A binder for this site on a bacterial heme oxygenase has to cover aromatic and aliphatic side chains while accommodating the acidic and basic groups among them. Burying nonpolar surface is generally favorable, but burying a charge without a partner is costly. The binder here is a nanobody, whose three variable loops, CDR1 to CDR3, meet the target along with part of its framework.

Target sequence: MSQADQSTMVVAMSRFVVANGMGEQVRAAFLDRPHFVDQARGFVRMEVLIPHDQPAEFWLMTWWTDEDSFRTWHRGHTFRDSHAGIPRGLKLDPKQTSLRMFNQLCR

Starting nanobody: EVQLVESGGGLVQAGGSLRLFCAASGFPVGIHAMAWLRQAPGKRREWVALITYGGRTYYAKSVKDRFTISRDNAKNTVSLQMNSLKPEDTAIYFCAKLNLFNFDELASWGQGTQVTVSS

The two are predicted to dock like this:
Amino acid sequence: MSQADQSTMVVAMSRFVVANGMGEQVRAAFLDRPHFVDQARGFVRMEVLIPHDQPAEFWLMTWWTDEDSFRTWHRGHTFRDSHAGIPRGLKLDPKQTSLRMFNQLCR
Amino acid sequence: EVQLVESGGGLVQAGGSLRLFCAASGFPVGIHAMAWLRQAPGKRREWVALITYGGRTYYAKSVKDRFTISRDNAKNTVSLQMNSLKPEDTAIYFCAKLNLFNFDELASWGQGTQVTVSS
Repeated sequence: MSQADQSTMVVAMSRFVVANGMGEQVRAAFLDRPHFVDQARGFVRMEVLIPHDQPAEFWLMTWWTDEDSFRTWHRGHTFRDSHAGIPRGLKLDPKQTSLRMFNQLCR
Repeated sequence: EVQLVESGGGLVQAGGSLRLFCAASGFPVGIHAMAWLRQAPGKRREWVALITYGGRTYYAKSVKDRFTISRDNAKNTVSLQMNSLKPEDTAIYFCAKLNLFNFDELASWGQGTQVTVSS
């Protein structure tokens, strides 16, 4: 039986905080983003959540039929840090940046 | 490798115009949100303009109707047309690619180009 059962789906949650006043710009980019992930093997859906009390905080939620599908997509869409000591404009608080994996218990 | 190189800055009189260019390599500009930011001496970096994947454009209130962001997918460049320049527009201008799915870093930046507006 496939892993397409809704009760056994895997959820990947990325949480990050945009520190340099670009929260609204990041929102605009998400609202008008390419939907290329919709074609990824095992992808079910994506939601981007913003806490009511933290307007520059983002929760990027993606649902997958299995963890391997997420890992394959994530590896192909994560750019490695290639700058040679040049400062970046966006600052993230490492303690407020995380990736967590969940098994979906119920719907 | 991802690389962004800004050019077109310089000294200009108030009321004048400049066009900035951002040459991108290592990725196609047409499938990413791209932005211009600026940093004046002693101030924090602020956003100036954004063009989304779908081509919608957004501007900071202070530059709306004076600045225009555009991109040329064939040349893989992003431009900023700046009209009616004011002394407060003096800053280093940076081109940025937004990395919406890179959990380690949300943007890549160039080294910037200086714009100086004299009164």

All structures and binding outcomes here are computed, with no experiment behind them. Residues are numbered sequentially along each chain, and those of the target are always marked as such. Each round alters the working design, the best nanobody so far, and is judged against it.

## Round 1: Gly54Asn

Consider Gly54Asn in CDR2: predicted affinity is lowered. The backbone of Gly54 hydrogen-bonds to target Asp32, whereas the variant cannot be placed reliably on the target. Glycine may allow a backbone shape or close approach that asparagine hinders, and it stays.

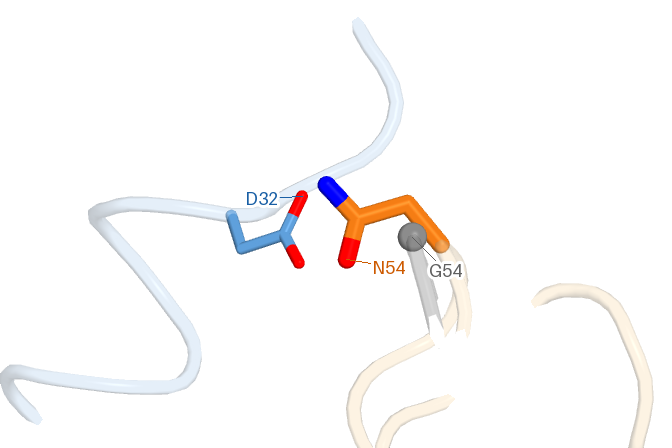
Gly54Asn is laid onto the earlier pose, with the old residue in gray, the new in orange and target Asp32 in blue. Here and below, any dashes link polar atoms that lie close in one sampled model; the text goes by what most predictions agree on, which may be fewer bonds.

## Round 2: Ala107Leu

With Ala107Leu in CDR3, predicted binding goes up. Alanine rests against target Leu90, and leucine keeps that contact while reaching target Met22, plausibly burying more nonpolar surface. Elsewhere, Phe101 gains target His77 and Phe103 gains target Phe16. Leu107 joins the working design.

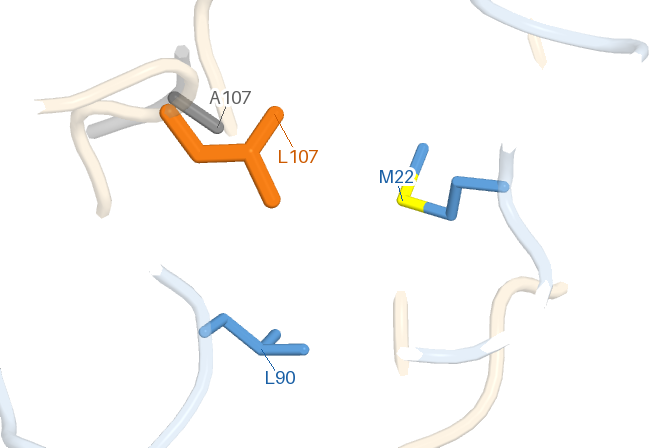
Ala107Leu is shown with target Met22 and Leu90.

## Round 3: Phe103Pro

The Phe103Pro variant shows improved predicted binding. Phenylalanine at this CDR3 position touches target Ser14 and Phe16, while proline touches only the latter. Because proline restricts the backbone, the benefit may come from holding the loop in a suitable shape. Pro103 is carried forward.

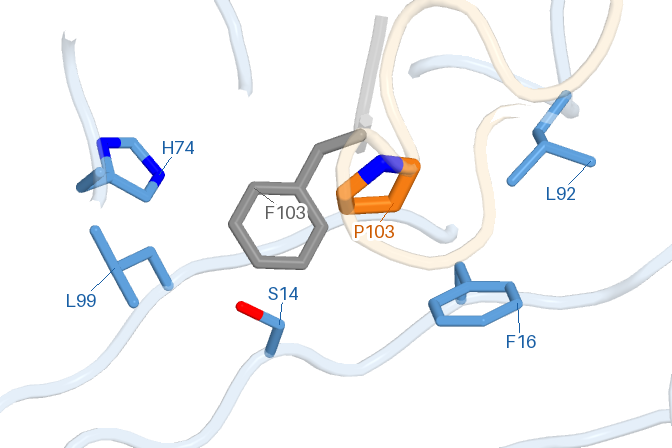
Phe103Pro is shown with target Ser14, Phe16, His74, Leu92 and Leu99.

## Round 4: Asp104Glu

Asp104Glu in CDR3 makes essentially no difference to modelled complex formation. Both acids only graze target Lys91 and Thr97, and the longer glutamate also brushes target Leu92. Trp109 gains target Pro87 while Leu107 loses target Met22. The extra reach finds no firm partner, and Asp104 stays.

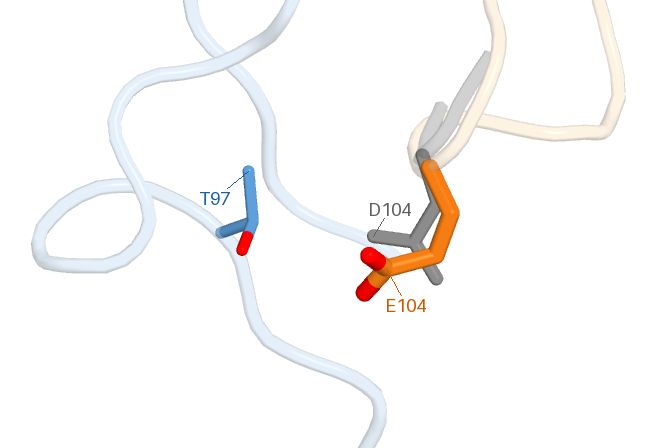
Asp104Glu is shown with target Thr97.

## Round 5: Leu100Trp

For Leu100Trp in CDR3, the predicted change in binding is a large decrease. Leucine sits against target Ala29 and Phe30, but tryptophan leaves the complex without a dependable arrangement. Its double ring is probably too bulky to lie against this helix. Leu100 stays.

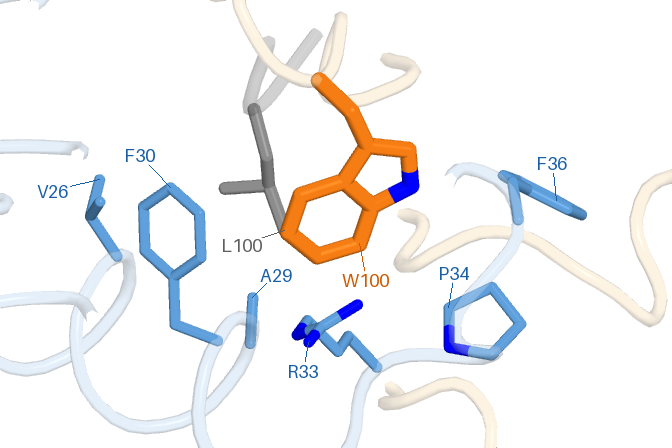
Leu100Trp is shown with target residues including Ala29, Phe30 and Arg33.

## Round 6: Pro103Ser

Consider Pro103Ser: relative to the working design, computed affinity is lowered. Both residues touch target Phe16, so the contacts do not explain the result. Proline now outranks both a large aromatic and a small polar residue, which supports a role for backbone restraint. It is retained.

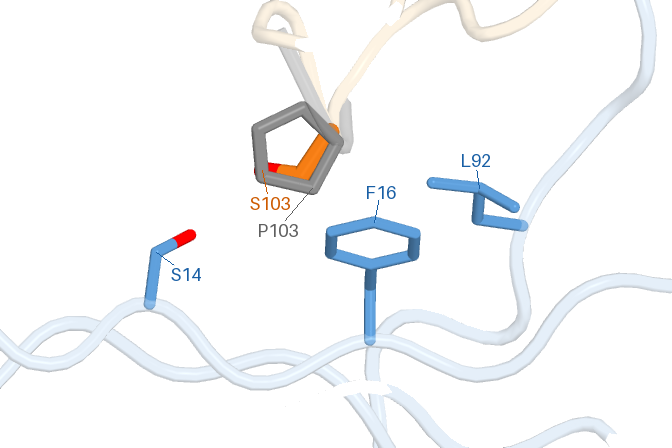
Pro103Ser is shown with target Ser14, Phe16 and Leu92.

## Round 7: Asn102Ser

With Asn102Ser in CDR3, predicted binding goes down. Asparagine lies against target Thr78 and hydrogen-bonds to its backbone. Serine, apparently too short, only skims target His77, Thr78 and Asp81. A new salt bridge between Glu105 and target Arg88 does not make up the difference, so Asn102 stays.

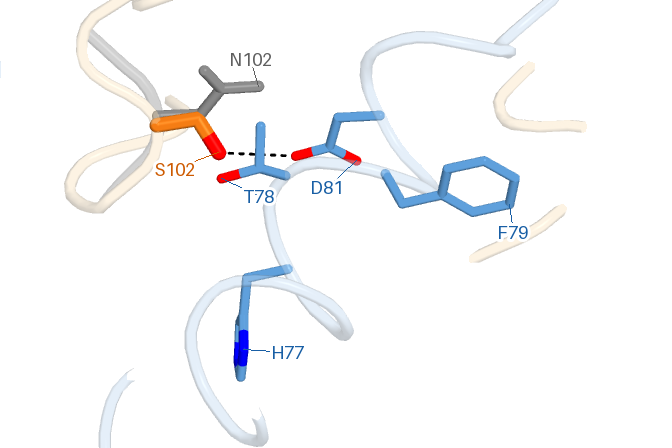
Asn102Ser is shown with target His77, Thr78, Phe79 and Asp81.

## Round 8: Leu100Tyr

The Leu100Tyr variant shows reduced predicted binding. Tyrosine keeps target Ala29 and Phe30 and adds target Arg33 and Pro34. Other CDR3 residues gain contacts too, although Phe101 loses target His77. More contact need not mean a better fit, since the ring may displace the loop. Leu100 remains.

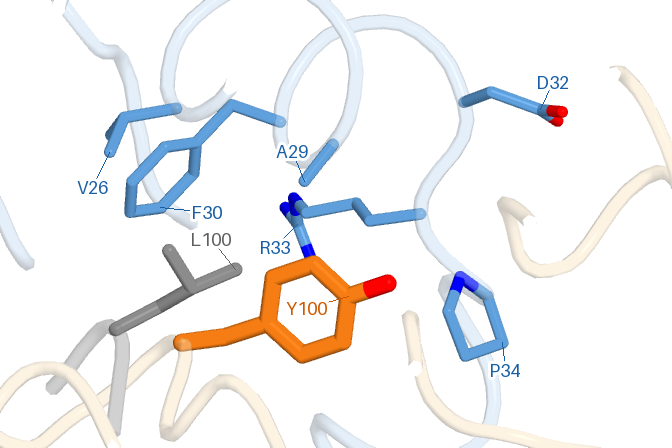
Leu100Tyr is shown with target residues including Ala29, Phe30, Arg33 and Pro34.

## Round 9: Thr52Tyr

Thr52Tyr in CDR2 brings a large loss in modelled complex formation. Threonine nestles against target Asp32 and hydrogen-bonds to it, whereas the variant has no trustworthy placement. Tyrosine also carries a hydroxyl, but on a long ring that probably cannot fit. Thr52 stays.

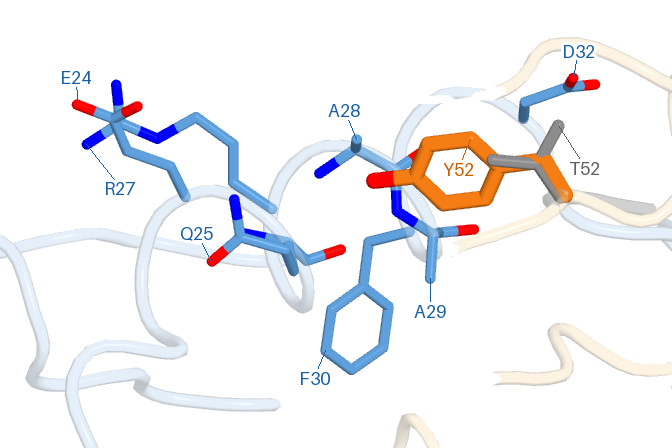
Thr52Tyr is laid onto the earlier pose, with target residues including Gln25, Ala28 and Asp32.

## Round 10: Asn102Phe and Glu105Asp

For Asn102Phe with Glu105Asp, both in CDR3, the prediction is a large decrease in binding. Phenylalanine cannot supply the side-chain hydrogen bond to target Thr78, while Glu105 has only glancing contact with target Arg80, Gly89 and Leu90 to lose. The variant gives no reliable complex, and the two effects cannot be separated. Neither change is kept.

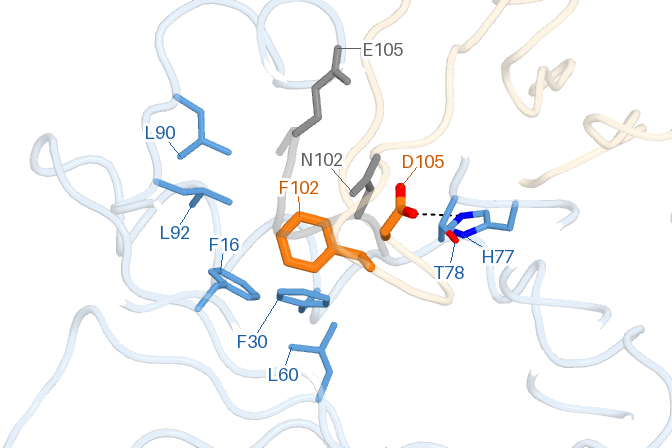
Asn102Phe and Glu105Asp are shown with target residues including His77, Thr78 and Leu90.

## Round 11: Gly54Asp and Asp104Pro

Consider Gly54Asp in CDR2 with Asp104Pro in CDR3: predicted affinity is sharply lowered, and the binding geometry becomes uncertain. An acid at position 54 may repel target Asp32, glycine's hydrogen-bond partner. Asp104 has little contact to lose, but proline could distort the loop. Either or both may be responsible, and both are dropped.

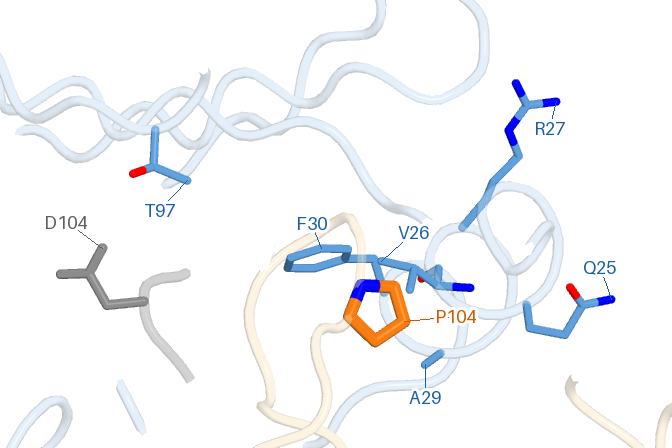
Asp104Pro is laid onto the earlier pose, with target residues including Val26, Phe30 and Thr97.

## Round 12: Asn102Gln

With Asn102Gln, expected binding goes down. The longer amide still touches target Thr78, but its hydrogen bond moves to the backbone of target His77. Leu107 gains a backbone bond to target Gly89, yet Phe101 loses target Leu60 and His77, and Leu106 loses target Val18. The added length seems to unseat neighboring residues, and Asn102 remains.

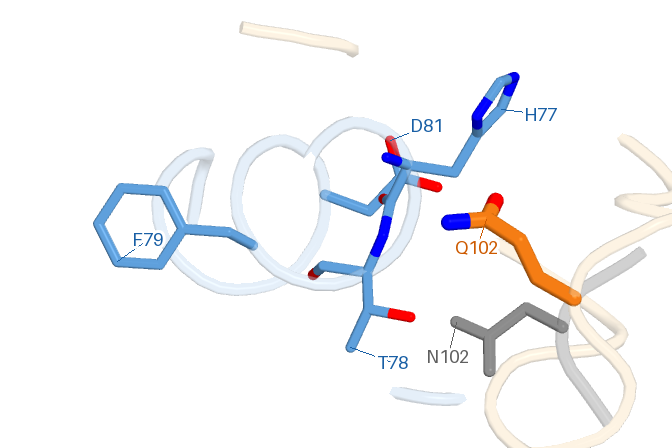
Asn102Gln is shown with target His77, Thr78, Phe79 and Asp81.

## Round 13: Ile31Phe and Leu106Phe

The variant with Ile31Phe in CDR1 and Leu106Phe in CDR3 shows improved predicted binding. Position 31 contacts target Phe36 before and after. Phe106 keeps leucine's partners, target Val18 and Leu92, adds target Phe16 and Val26, and forms a backbone hydrogen bond with target Leu90.

Pro103 trades target Phe16 for packing and a backbone bond with target Leu92, while Leu107 loses target Met22. Fuller occupation of a nonpolar pocket is a plausible explanation, although neither change is tested alone. Both enter the working design.

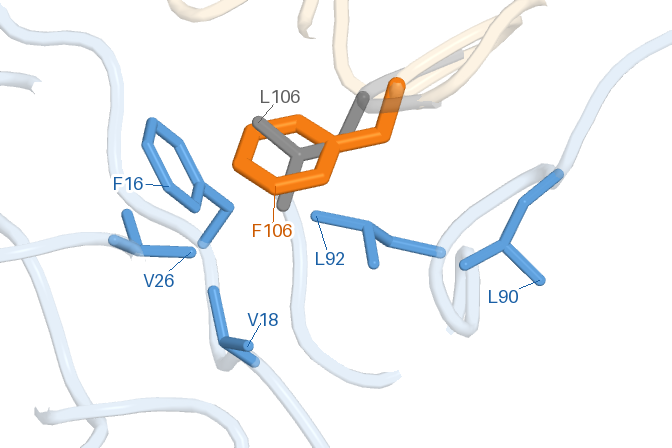
Leu106Phe is shown with target Phe16, Val18, Val26, Leu90 and Leu92.

## Round 14: Thr52Asp and Asp104Gly

Thr52Asp with Asp104Gly brings a large loss in modelled complex formation, leaving no credible arrangement. Thr52 touches target Ala28 and hydrogen-bonds to target Asp32, so aspartate would probably bring like charges together. Asp104 only grazes the target, but glycine may loosen CDR3. The cause is unresolved, and neither change is kept.

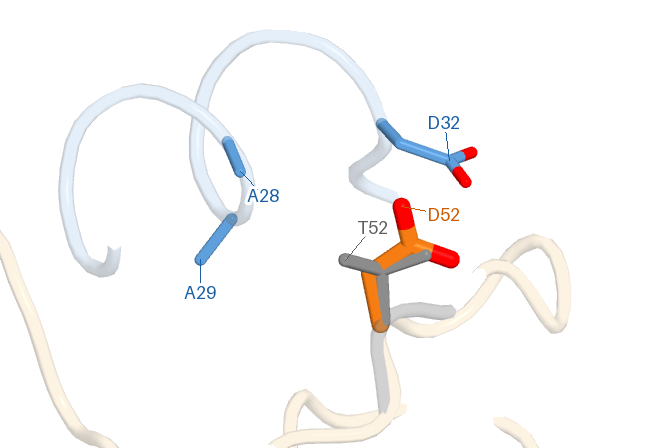
Thr52Asp is laid onto the earlier pose, with target Ala28, Ala29 and Asp32.

## Round 15: Phe31Asp and Leu100Pro

For Phe31Asp with Leu100Pro, computed binding decreases steeply, and the nanobody's position is unsettled. Aspartate puts a charge where a ring meets target Phe36. Proline shortens the reach toward target Ala29 and Phe30 and constrains the backbone. Either could disrupt the interface, and both are discarded.

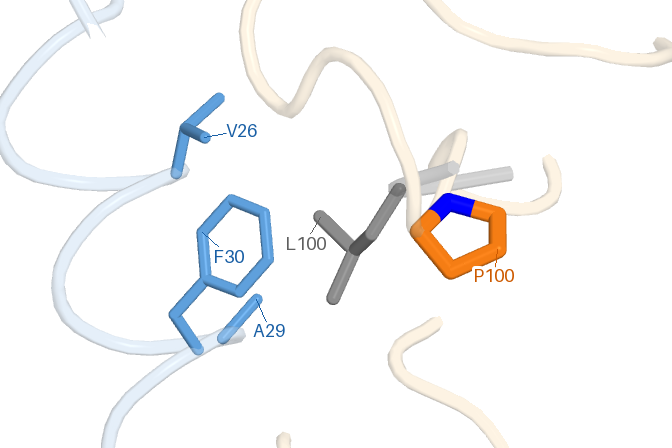
Leu100Pro is laid onto the earlier pose, with target Val26, Ala29 and Phe30.

## Round 16: Phe101Tyr

Consider Phe101Tyr in CDR3: predicted affinity is raised. Tyrosine preserves the contacts with target Met46, Leu60, Trp73 and His77 and adds target Phe30. Asp104 also gains a salt bridge with target Lys91. No hydrogen bond appears for the new hydroxyl, so the benefit may lie in how the ring and loop settle. Tyr101 is adopted.

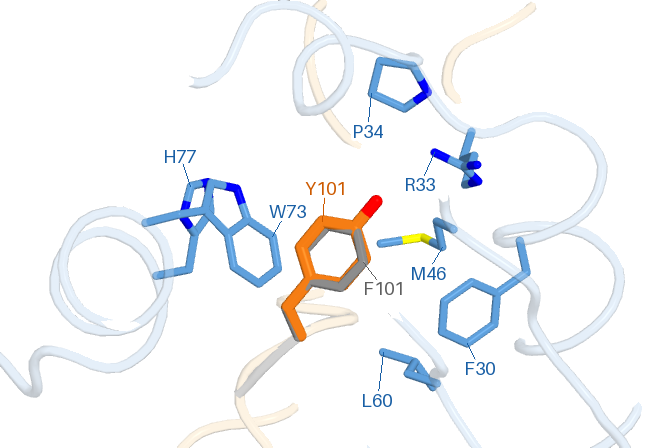
Phe101Tyr is shown with target residues including Phe30, Met46, Leu60, Trp73 and His77.

## Round 17: Leu100Trp

With Leu100Trp in the updated working design, predicted binding goes far down. Leucine's fit against target Ala29 and Phe30 again gives way to an undefined complex. The intervening changes apparently make no room for tryptophan, and Leu100 stays.

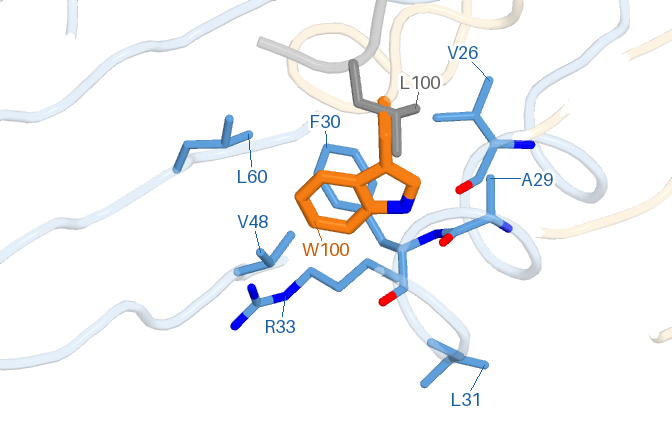
Leu100Trp is laid onto the earlier pose, with target residues including Val26, Ala29 and Phe30.

## What the predictions favor

The best design comes from round 16 and carries Ile31Phe, Phe101Tyr, Phe103Pro, Leu106Phe and Ala107Leu. Its interface is confidently modelled, and its predicted binding is far better than that of the starting nanobody.

Final nanobody: EVQLVESGGGLVQAGGSLRLFCAASGFPVGFHAMAWLRQAPGKRREWVALITYGGRTYYAKSVKDRFTISRDNAKNTVSLQMNSLKPEDTAIYFCAKLNLYNPDEFLSWGQGTQVTVSS

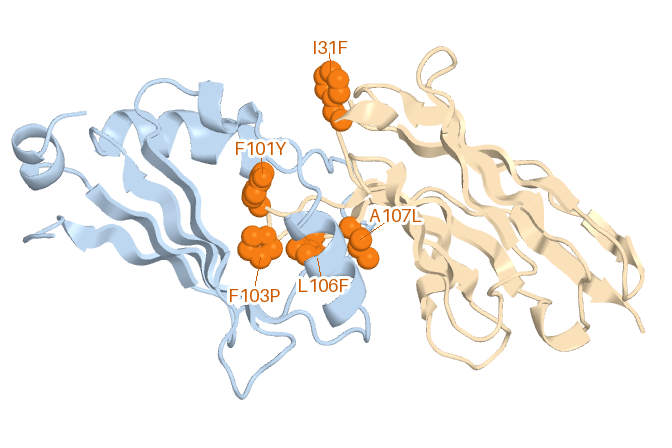
The final complex shows the target in pale blue and the nanobody in pale orange, with side chains that differ from the start as orange spheres.

The predictions favor a largely nonpolar CDR3, with Tyr101 among the target's aromatic residues, Phe106 beside target Phe16 and Val18, and Leu107 on target Leu90. Proline is preferred at 103. The backbones of Pro103, Phe106, Leu107 and framework Trp109 hydrogen-bond along the target loop from Arg88 to Leu92. Phe31, favored jointly with Phe106, joins Tyr53 against target Phe36.

Other positions appear to need a close match in size: leucine at 100, asparagine's short amide at 102, and small, uncharged Thr52 and Gly54 at target Asp32. The predictions argue against aromatic bulk at 52 or 100, asparagine at 54, and shorter or longer polar residues at 102. Acids at 31, 52 or 54 and proline or glycine at 104 also look unfavorable, though that evidence comes only from paired changes.